# Side-chain replacements in a nanobody against UPF0250 protein KDF62_15065

The nanobody covers a surface of the Pseudomonadota UPF0250 protein KDF62_15065 made up of one helix face, neighbouring strands including the C-terminal one, and adjoining loops. All structures and effects described here are model predictions, unverified by measurement.

Target sequence: MHEESIIEYPCDFPIKIMGKAEQDFARVALGIVKHHAPDFDEATMEIRASKGGNYLSITCTIRATSRRQLDQLYCALTEHPMVSVVL

Starting binder: QVQLVESGGGVVQPGRSLRLSCAASGFTLIILQMGWYRQAPGKQRELVARIFIRIGLQNYADSVKGRFTISRDNSKNTMYLQMNSLKPEDTAVYYCAAITLTSPDDIEEYWGQGTQVTVSS

Predicted complex (target, then binder):
């Protein structure tokens, strides 16, 4: 029985973004991340295919500076039709 | 061993309130998202409300904003849905759901059995 910790800012915050393995998914996700975290280094983005190959799992570790920044980024990602899950 | 158990459903008149509970047990992996979904007869299951656990963000369907509130009791590993100003359109089976990572690139979704909410005069 565990509870999530309170985030202390600034911090390096890994965000996992999942969607169907379609062309442009990674580029779309990257665009949203860079809009909300302009200092994100895209060379550090991790991309993996799911088991079975039906979706992509992208991890972007951003420098999170505030709760408002994270809330806005999560909302933008979850509203995009190509994005199935944000963790 | 992993279980999500919903409770708190029932039959109520329009305008009244209900509070649903979802008790989570048996999880060895960290839960990263929890939420409530509902399914009315003949309709697809739809999101009602969810919590992104790591950041605490709450996300609601437009149809329930301002009337429903999702919350979590960290000490009891229990999630709640406070449903105020209930309407006949809220009649559905309500399901608790949780998402964990099973590996860096895979997730597992867990679902409860559902609890019936009926709003009728």
């Amino acid at each position: 029985m565990h509870e999530e910790s309170i985030i202390e800012y600034p911090c390096d915050f890994p965000i996992k973004i999942m969607g169907k393995a379609e062309q442009d998914f990674a580029r779309v996700a990257l665009g949203i991340v860079k809009h909300h975290a302009p200092d994100f280094d895209e060379a550090t983005m991790e991309i993996r295919a799911s088991k079975g190959g039906n979706y992509l799992s992208i991890t972007c570790t951003i420098r999170a500076t505030s709760r408002r920044q994270l809330d806005q980024l999560y909302c933008a990602l979850t509203e995009h039709p190509m994005v199935s899950v944000v963790l | 061993q992993v279980q999500l158990v919903e409770s708190g459903g029932g039959v109520v008149q329009p305008g009244r309130s209900l509070r649903l509970s979802c008790a989570a047990s048996g999880f060895t992996l960290i839960i990263l998202q929890m939420g409530w979904y509902r399914q009315a007869p003949g309709k697809q299951r739809e999101l009602v409300a969810r919590i992104f656990i790591r950041i605490g963000l709450q996300n609601y369907a437009d149809s329930v904003k301002g009337r429903f509130t999702i919350s979590r009791d960290n000490s009891k590993n229990t999630m709640y849905l406070q449903m105020n100003s209930l309407k006949p359109e809220d009649t559905a089976v309500y399901y608790c759901a949780a998402i964990t990572l099973t590996s860096p690139d895979d997730i597992e979704e867990y679902w409860g059995q559902g609890t019936q909410v009926t709003v009728s005069s």

Numbering is sequential along each chain and follows no antibody scheme. Each step makes a replacement in the template, the best binder so far.

## Step 1: p.Leu32Glu

Binder Leu32 in CDR1 rests against the target's terminal Leu87. The p.Leu32Glu variant is predicted to bind better and becomes the template. Glutamate keeps that contact, and binder Leu57 gains one with target Tyr74. A polar tip may suit a partly exposed position.

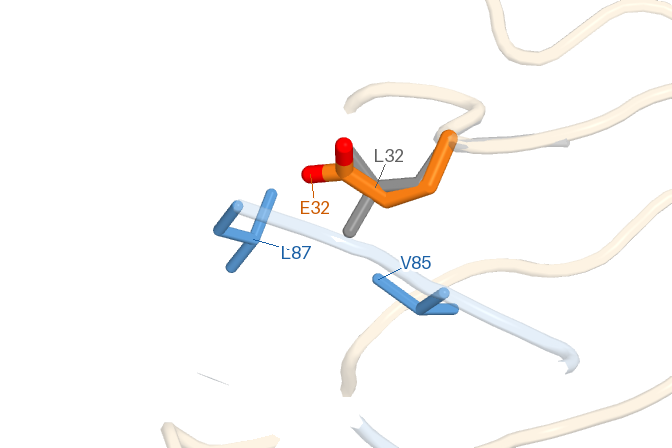
Overlay of p.Leu32Glu on the new pose, with the old side chain gray, the new one orange, and target Val85 and Leu87 blue. In every panel, a dashed line is a polar contact in that particular model; the text follows the consensus of the predictions, so the two can differ.

## Step 2: p.Phe52Ser

Binder Phe52 in CDR2 lies against Thr78 of the target helix. Predicted binding after p.Phe52Ser is far worse than the template's. Serine only grazes target Tyr74, probably leaving the ring's space unfilled, although binder Ile99 now meets target Val85.

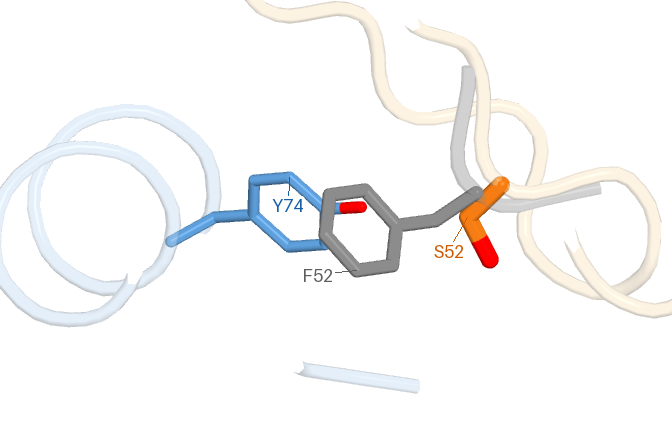
Overlay of p.Phe52Ser beside target Tyr74.

## Step 3: p.Glu109Arg

Binder Glu109 in CDR3 has no persistent target contact. Per the model, binding after p.Glu109Arg moves upward, and the replacement is kept. Arginine brushes target Ser84 and Val85, while binder Arg50 gains a hydrogen bond to target Thr78. Such light contact at position 109 suggests an indirect or electrostatic benefit.

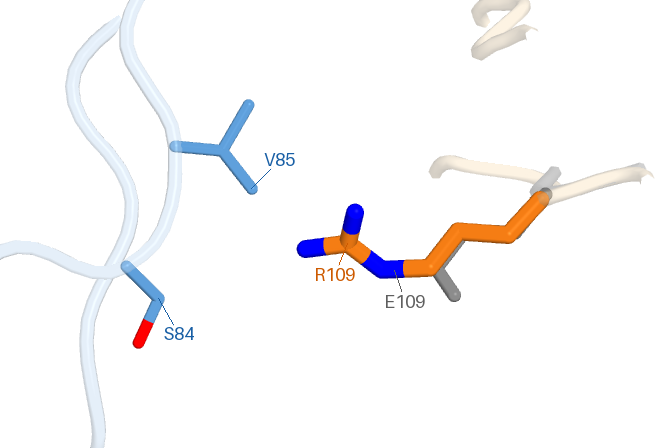
Overlay of p.Glu109Arg beside target Ser84 and Val85.

## Step 4: p.Glu32Tyr

Binder Glu32 contacts target Leu87. The prediction for p.Glu32Tyr is essentially no change, so glutamate stays. Tyrosine also meets Leu87, though contacts elsewhere lapse, including binder Arg50's hydrogen bond. Polarity, more than negative charge, may be what suits this position.

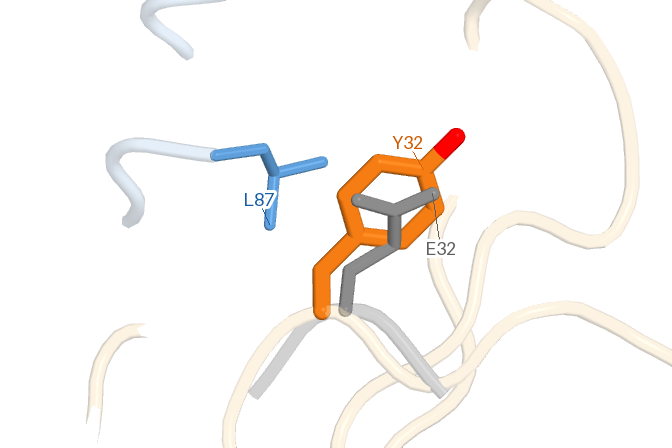
The p.Glu32Tyr site with target Leu87.

## Step 5: p.Asn59Ala

Binder Asn59 in CDR2 lightly touches target Thr78. With p.Asn59Ala, predicted affinity falls. Alanine makes no lasting contact, and binder Phe52 and Ile99 part from target Val86 and Leu87, respectively. The amide may help position the binder against the helix.

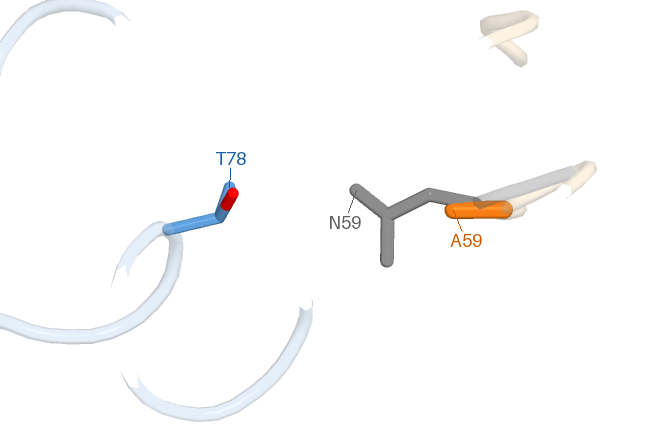
The p.Asn59Ala site with target Thr78.

## Step 6: p.Ile99Tyr

Binder Ile99 in CDR3 sits against target Leu87. The p.Ile99Tyr variant is expected to bind worse. Tyrosine meets target Val85 instead, while binder Arg50 loses its hydrogen bond and binder Asp105 leaves target Ser57. The larger ring may disturb the surrounding fit.

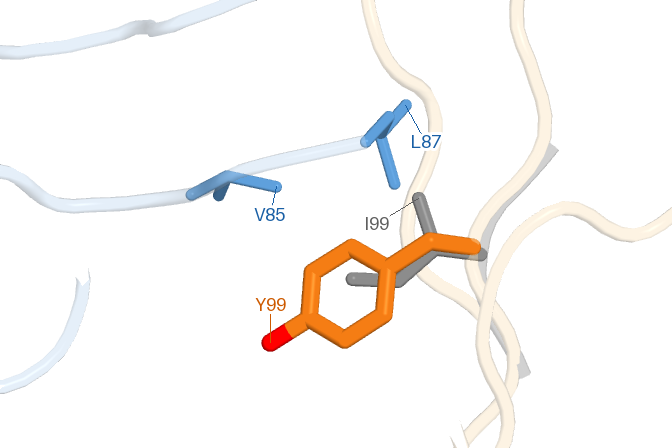
The p.Ile99Tyr site with target Val85 and Leu87.

## Step 7: p.Leu57His

Binder Leu57 in CDR2 leans on Asp71 of the target helix. Modelled binding after p.Leu57His is far worse than the template's. Histidine hydrogen-bonds to Asp71 and touches target Tyr74. However, binder Arg50 and Arg54 lose hydrogen bonds to target Thr78 and Tyr74, and binder Asp105 loses its salt bridge to target Arg48. Accommodating the ring apparently costs more than the new bond returns.

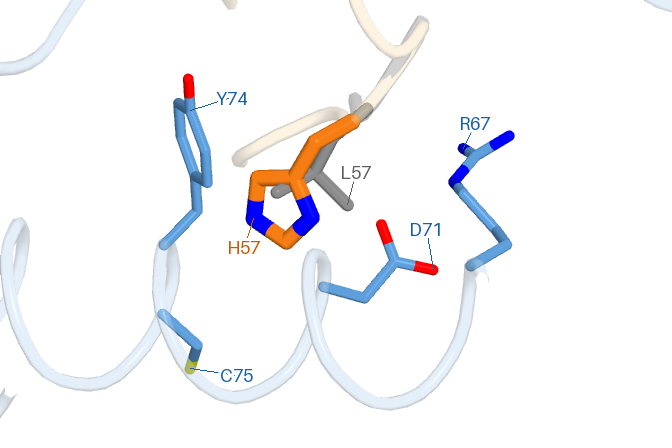
The p.Leu57His site with target Arg67, Asp71, Tyr74 and Cys75.

## Step 8: p.Asp105Tyr

Binder Asp105 in CDR3 touches target Ser57 and forms a salt bridge with target Arg48. Per the model, p.Asp105Tyr moves binding neither up nor down, and aspartate stays. Tyrosine lies against Arg48 and hydrogen-bonds through its backbone to Ser57, plausibly offsetting the lost charge pair.

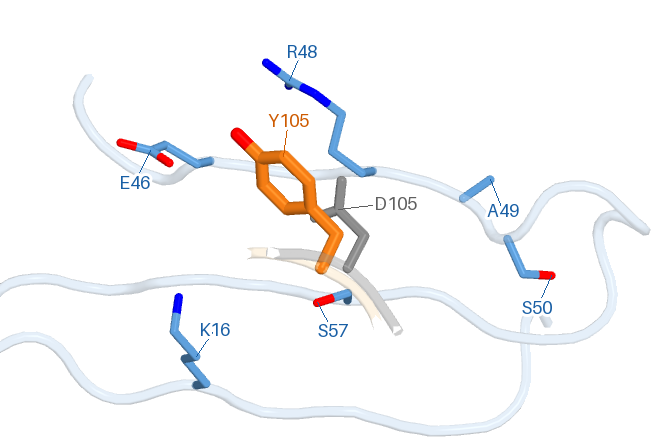
The p.Asp105Tyr site with target residues including Arg48 and Ser57.

## Step 9: p.Leu57Tyr

The template retains Leu57 against target Asp71. The computed result for p.Leu57Tyr is a loss in binding. Tyrosine spans target Asp71, Tyr74 and Cys75, but binder Arg50's hydrogen bond disappears. As with histidine, a ring may fit poorly against this helix.

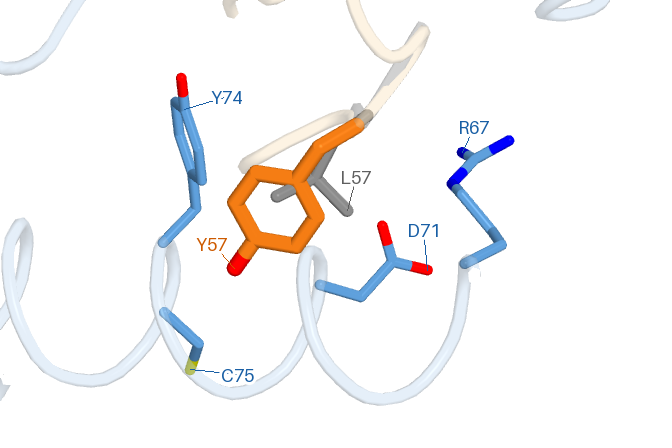
The p.Leu57Tyr site with target Arg67, Asp71, Tyr74 and Cys75.

## Step 10: p.Ile55Leu

Binder Ile55 in CDR2 nestles among target Phe13, Leu70 and Tyr74, its backbone hydrogen-bonded to target Arg67. With p.Ile55Leu, predicted affinity stays about where it was, and the template is unchanged. Leucine keeps the bond and trades packing against Phe13 for Arg67, seemingly an even exchange.

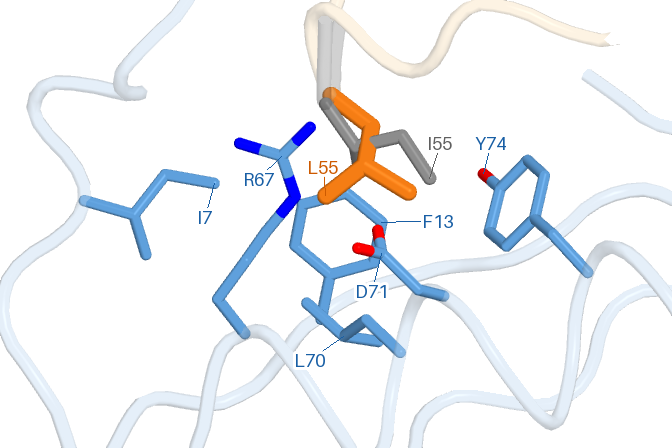
The p.Ile55Leu site with target residues including Phe13, Arg67, Leu70 and Tyr74.

## Step 11: p.Leu57Ile

Binder Leu57, beside target Asp71, is exchanged for its isomer. The p.Leu57Ile variant is predicted to bind far worse. Isoleucine reaches target Arg67, Leu70, Asp71 and Tyr74, yet binder Arg50 and Arg54 lose their hydrogen bonds to the helix. Branching next to the backbone may, like a ring, alter how CDR2 sits.

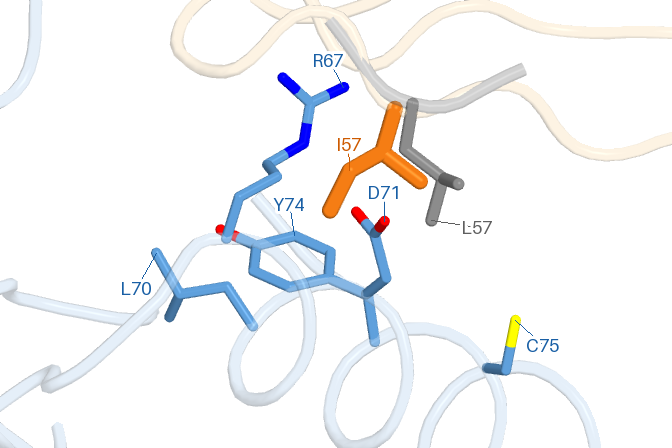
The p.Leu57Ile site with target Arg67, Leu70, Asp71, Tyr74 and Cys75.

## Step 12: p.Phe52Gln

Binder Phe52 now bridges target Tyr74 and Thr78 in the helix and Val86 in the strand. Computed binding after p.Phe52Gln is far worse than the template's. Glutamine retains only Tyr74. Together with serine, this suggests that the site needs a large hydrophobic side chain.

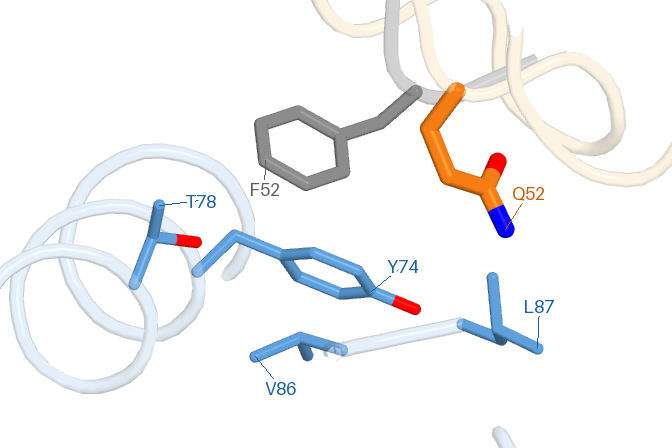
The p.Phe52Gln site with target Tyr74, Thr78, Val86 and Leu87.

## Step 13: p.Gly56Gln

The backbone of binder Gly56 in CDR2 hydrogen-bonds to target Arg67. In the model, p.Gly56Gln leaves binding about level, so glycine stays. Glutamine preserves that bond and adds another to the backbone of target Ser5, perhaps worth little on a potentially mobile N-terminal loop.

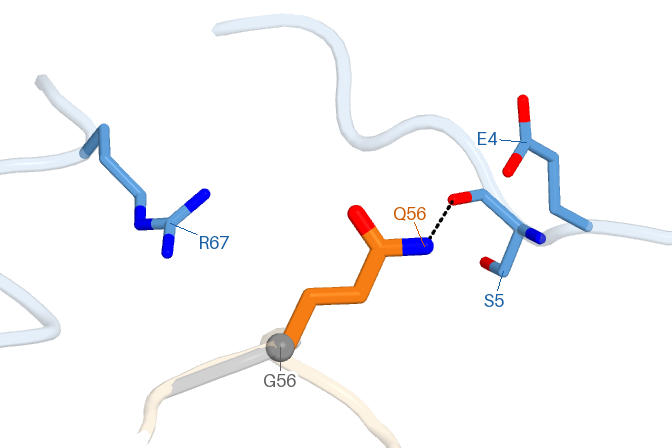
The p.Gly56Gln site with target Glu4, Ser5 and Arg67.

## Step 14: p.Ile55Ala

Binder Ile55 still contacts target Phe13, Leu70, Tyr74 and, through its backbone, Arg67. The binding prediction for p.Ile55Ala is a gain, and alanine enters the template. It keeps only Phe13 and Tyr74, while binder Leu57 extends onto target Arg67 and Leu70. The small side chain may let CDR2 settle more favorably, even though binder Arg50 and Arg54 lose their hydrogen bonds to the helix. Those bonds alone therefore cannot explain the results at position 57.

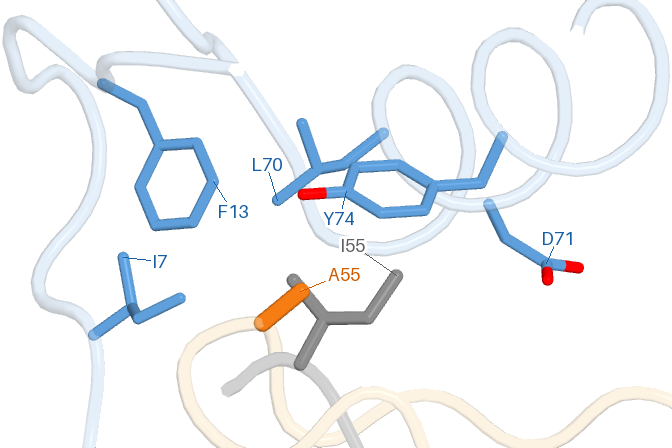
The p.Ile55Ala site with target residues including Phe13, Leu70 and Tyr74.

## Step 15: p.Ile107Val

Binder Ile107 in CDR3 covers Met18 on a target strand. With p.Ile107Val, expected affinity holds steady, and isoleucine remains. Valine also reaches Met18, so the extra carbon appears dispensable.

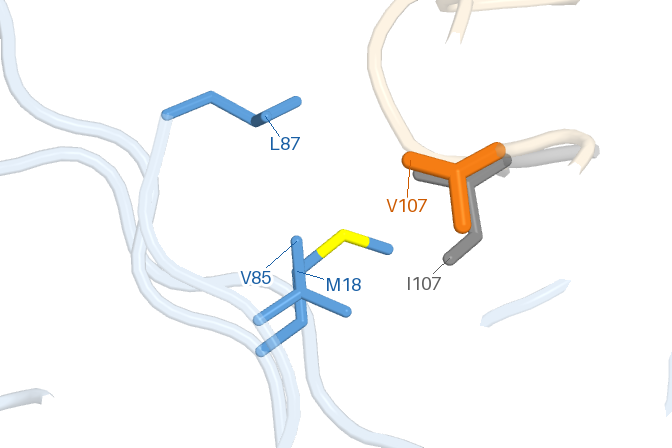
The p.Ile107Val site with target Met18, Val85 and Leu87.

## Step 16: p.Gln58Arg

Binder Gln58 in CDR2 hydrogen-bonds to target Arg67. The p.Gln58Arg variant is predicted to bind about equally and is not kept. Arginine instead forms a salt bridge with target Glu4, apparently a contact of similar worth.

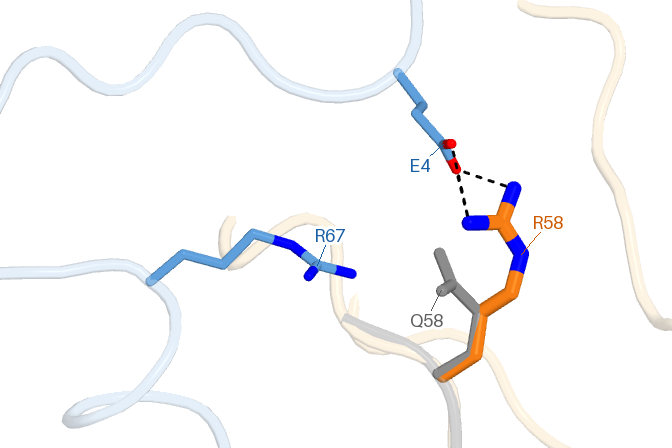
The p.Gln58Arg site with target Glu4 and Arg67.

## Step 17: p.Ala55Thr

Binder Ala55 touches target Phe13 and Tyr74. Predicted binding after p.Ala55Thr is far worse than the template's. Threonine keeps both contacts and adds a backbone hydrogen bond to target Ser5. However, binder Gly56 loses its bond to target Arg67, and binder Leu57 withdraws from target Arg67 and Leu70. A branched, polar side chain in this hydrophobic patch probably undoes the fit that alanine allows.

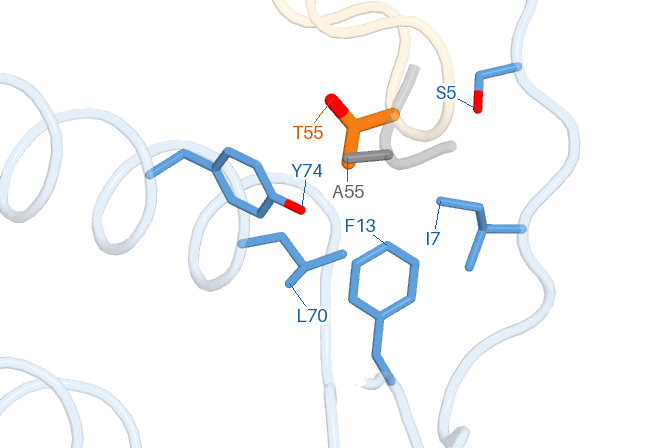
The p.Ala55Thr site with target Ser5, Ile7, Phe13, Leu70 and Tyr74.

## The p.Leu32Glu/p.Ile55Ala/p.Glu109Arg design

The best design carries these three replacements. Its interface is modelled with confidence, and its predicted binding is far better than that of the starting binder.

Final binder: QVQLVESGGGVVQPGRSLRLSCAASGFTLIIEQMGWYRQAPGKQRELVARIFIRAGLQNYADSVKGRFTISRDNSKNTMYLQMNSLKPEDTAVYYCAAITLTSPDDIERYWGQGTQVTVSS

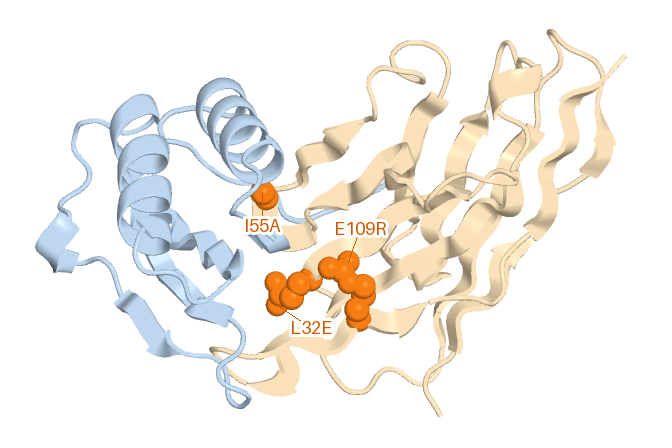
The final complex, with the target pale blue, the binder pale orange and the side chains that differ from the start as orange spheres.

## What the predictions favor

CDR2 carries much of the interface. The predictions favor a large hydrophobic residue, Phe52, across target Tyr74, Thr78 and Val86, a small nonpolar Ala55 against target Phe13 and Tyr74, and Leu57 along the helix. They also favor binder Asn59 near target Thr78, glutamate or tyrosine at binder position 32, and arginine over glutamate at 109.

Binder Gln33 and Arg54 hydrogen-bond to the target's strand backbone, and binder Leu101 covers target Lys16 and Leu87, but alternatives there are untested. Binder positions 56, 58, 105 and 107 each tolerate the one replacement tried.

The predictions disfavor smaller polar residues at binder position 52, threonine at 55, rings or beta-branching at 57, alanine at 59 and tyrosine at 99. Overall, side chains that let CDR2 sit well against the helix appear to matter more than added contacts.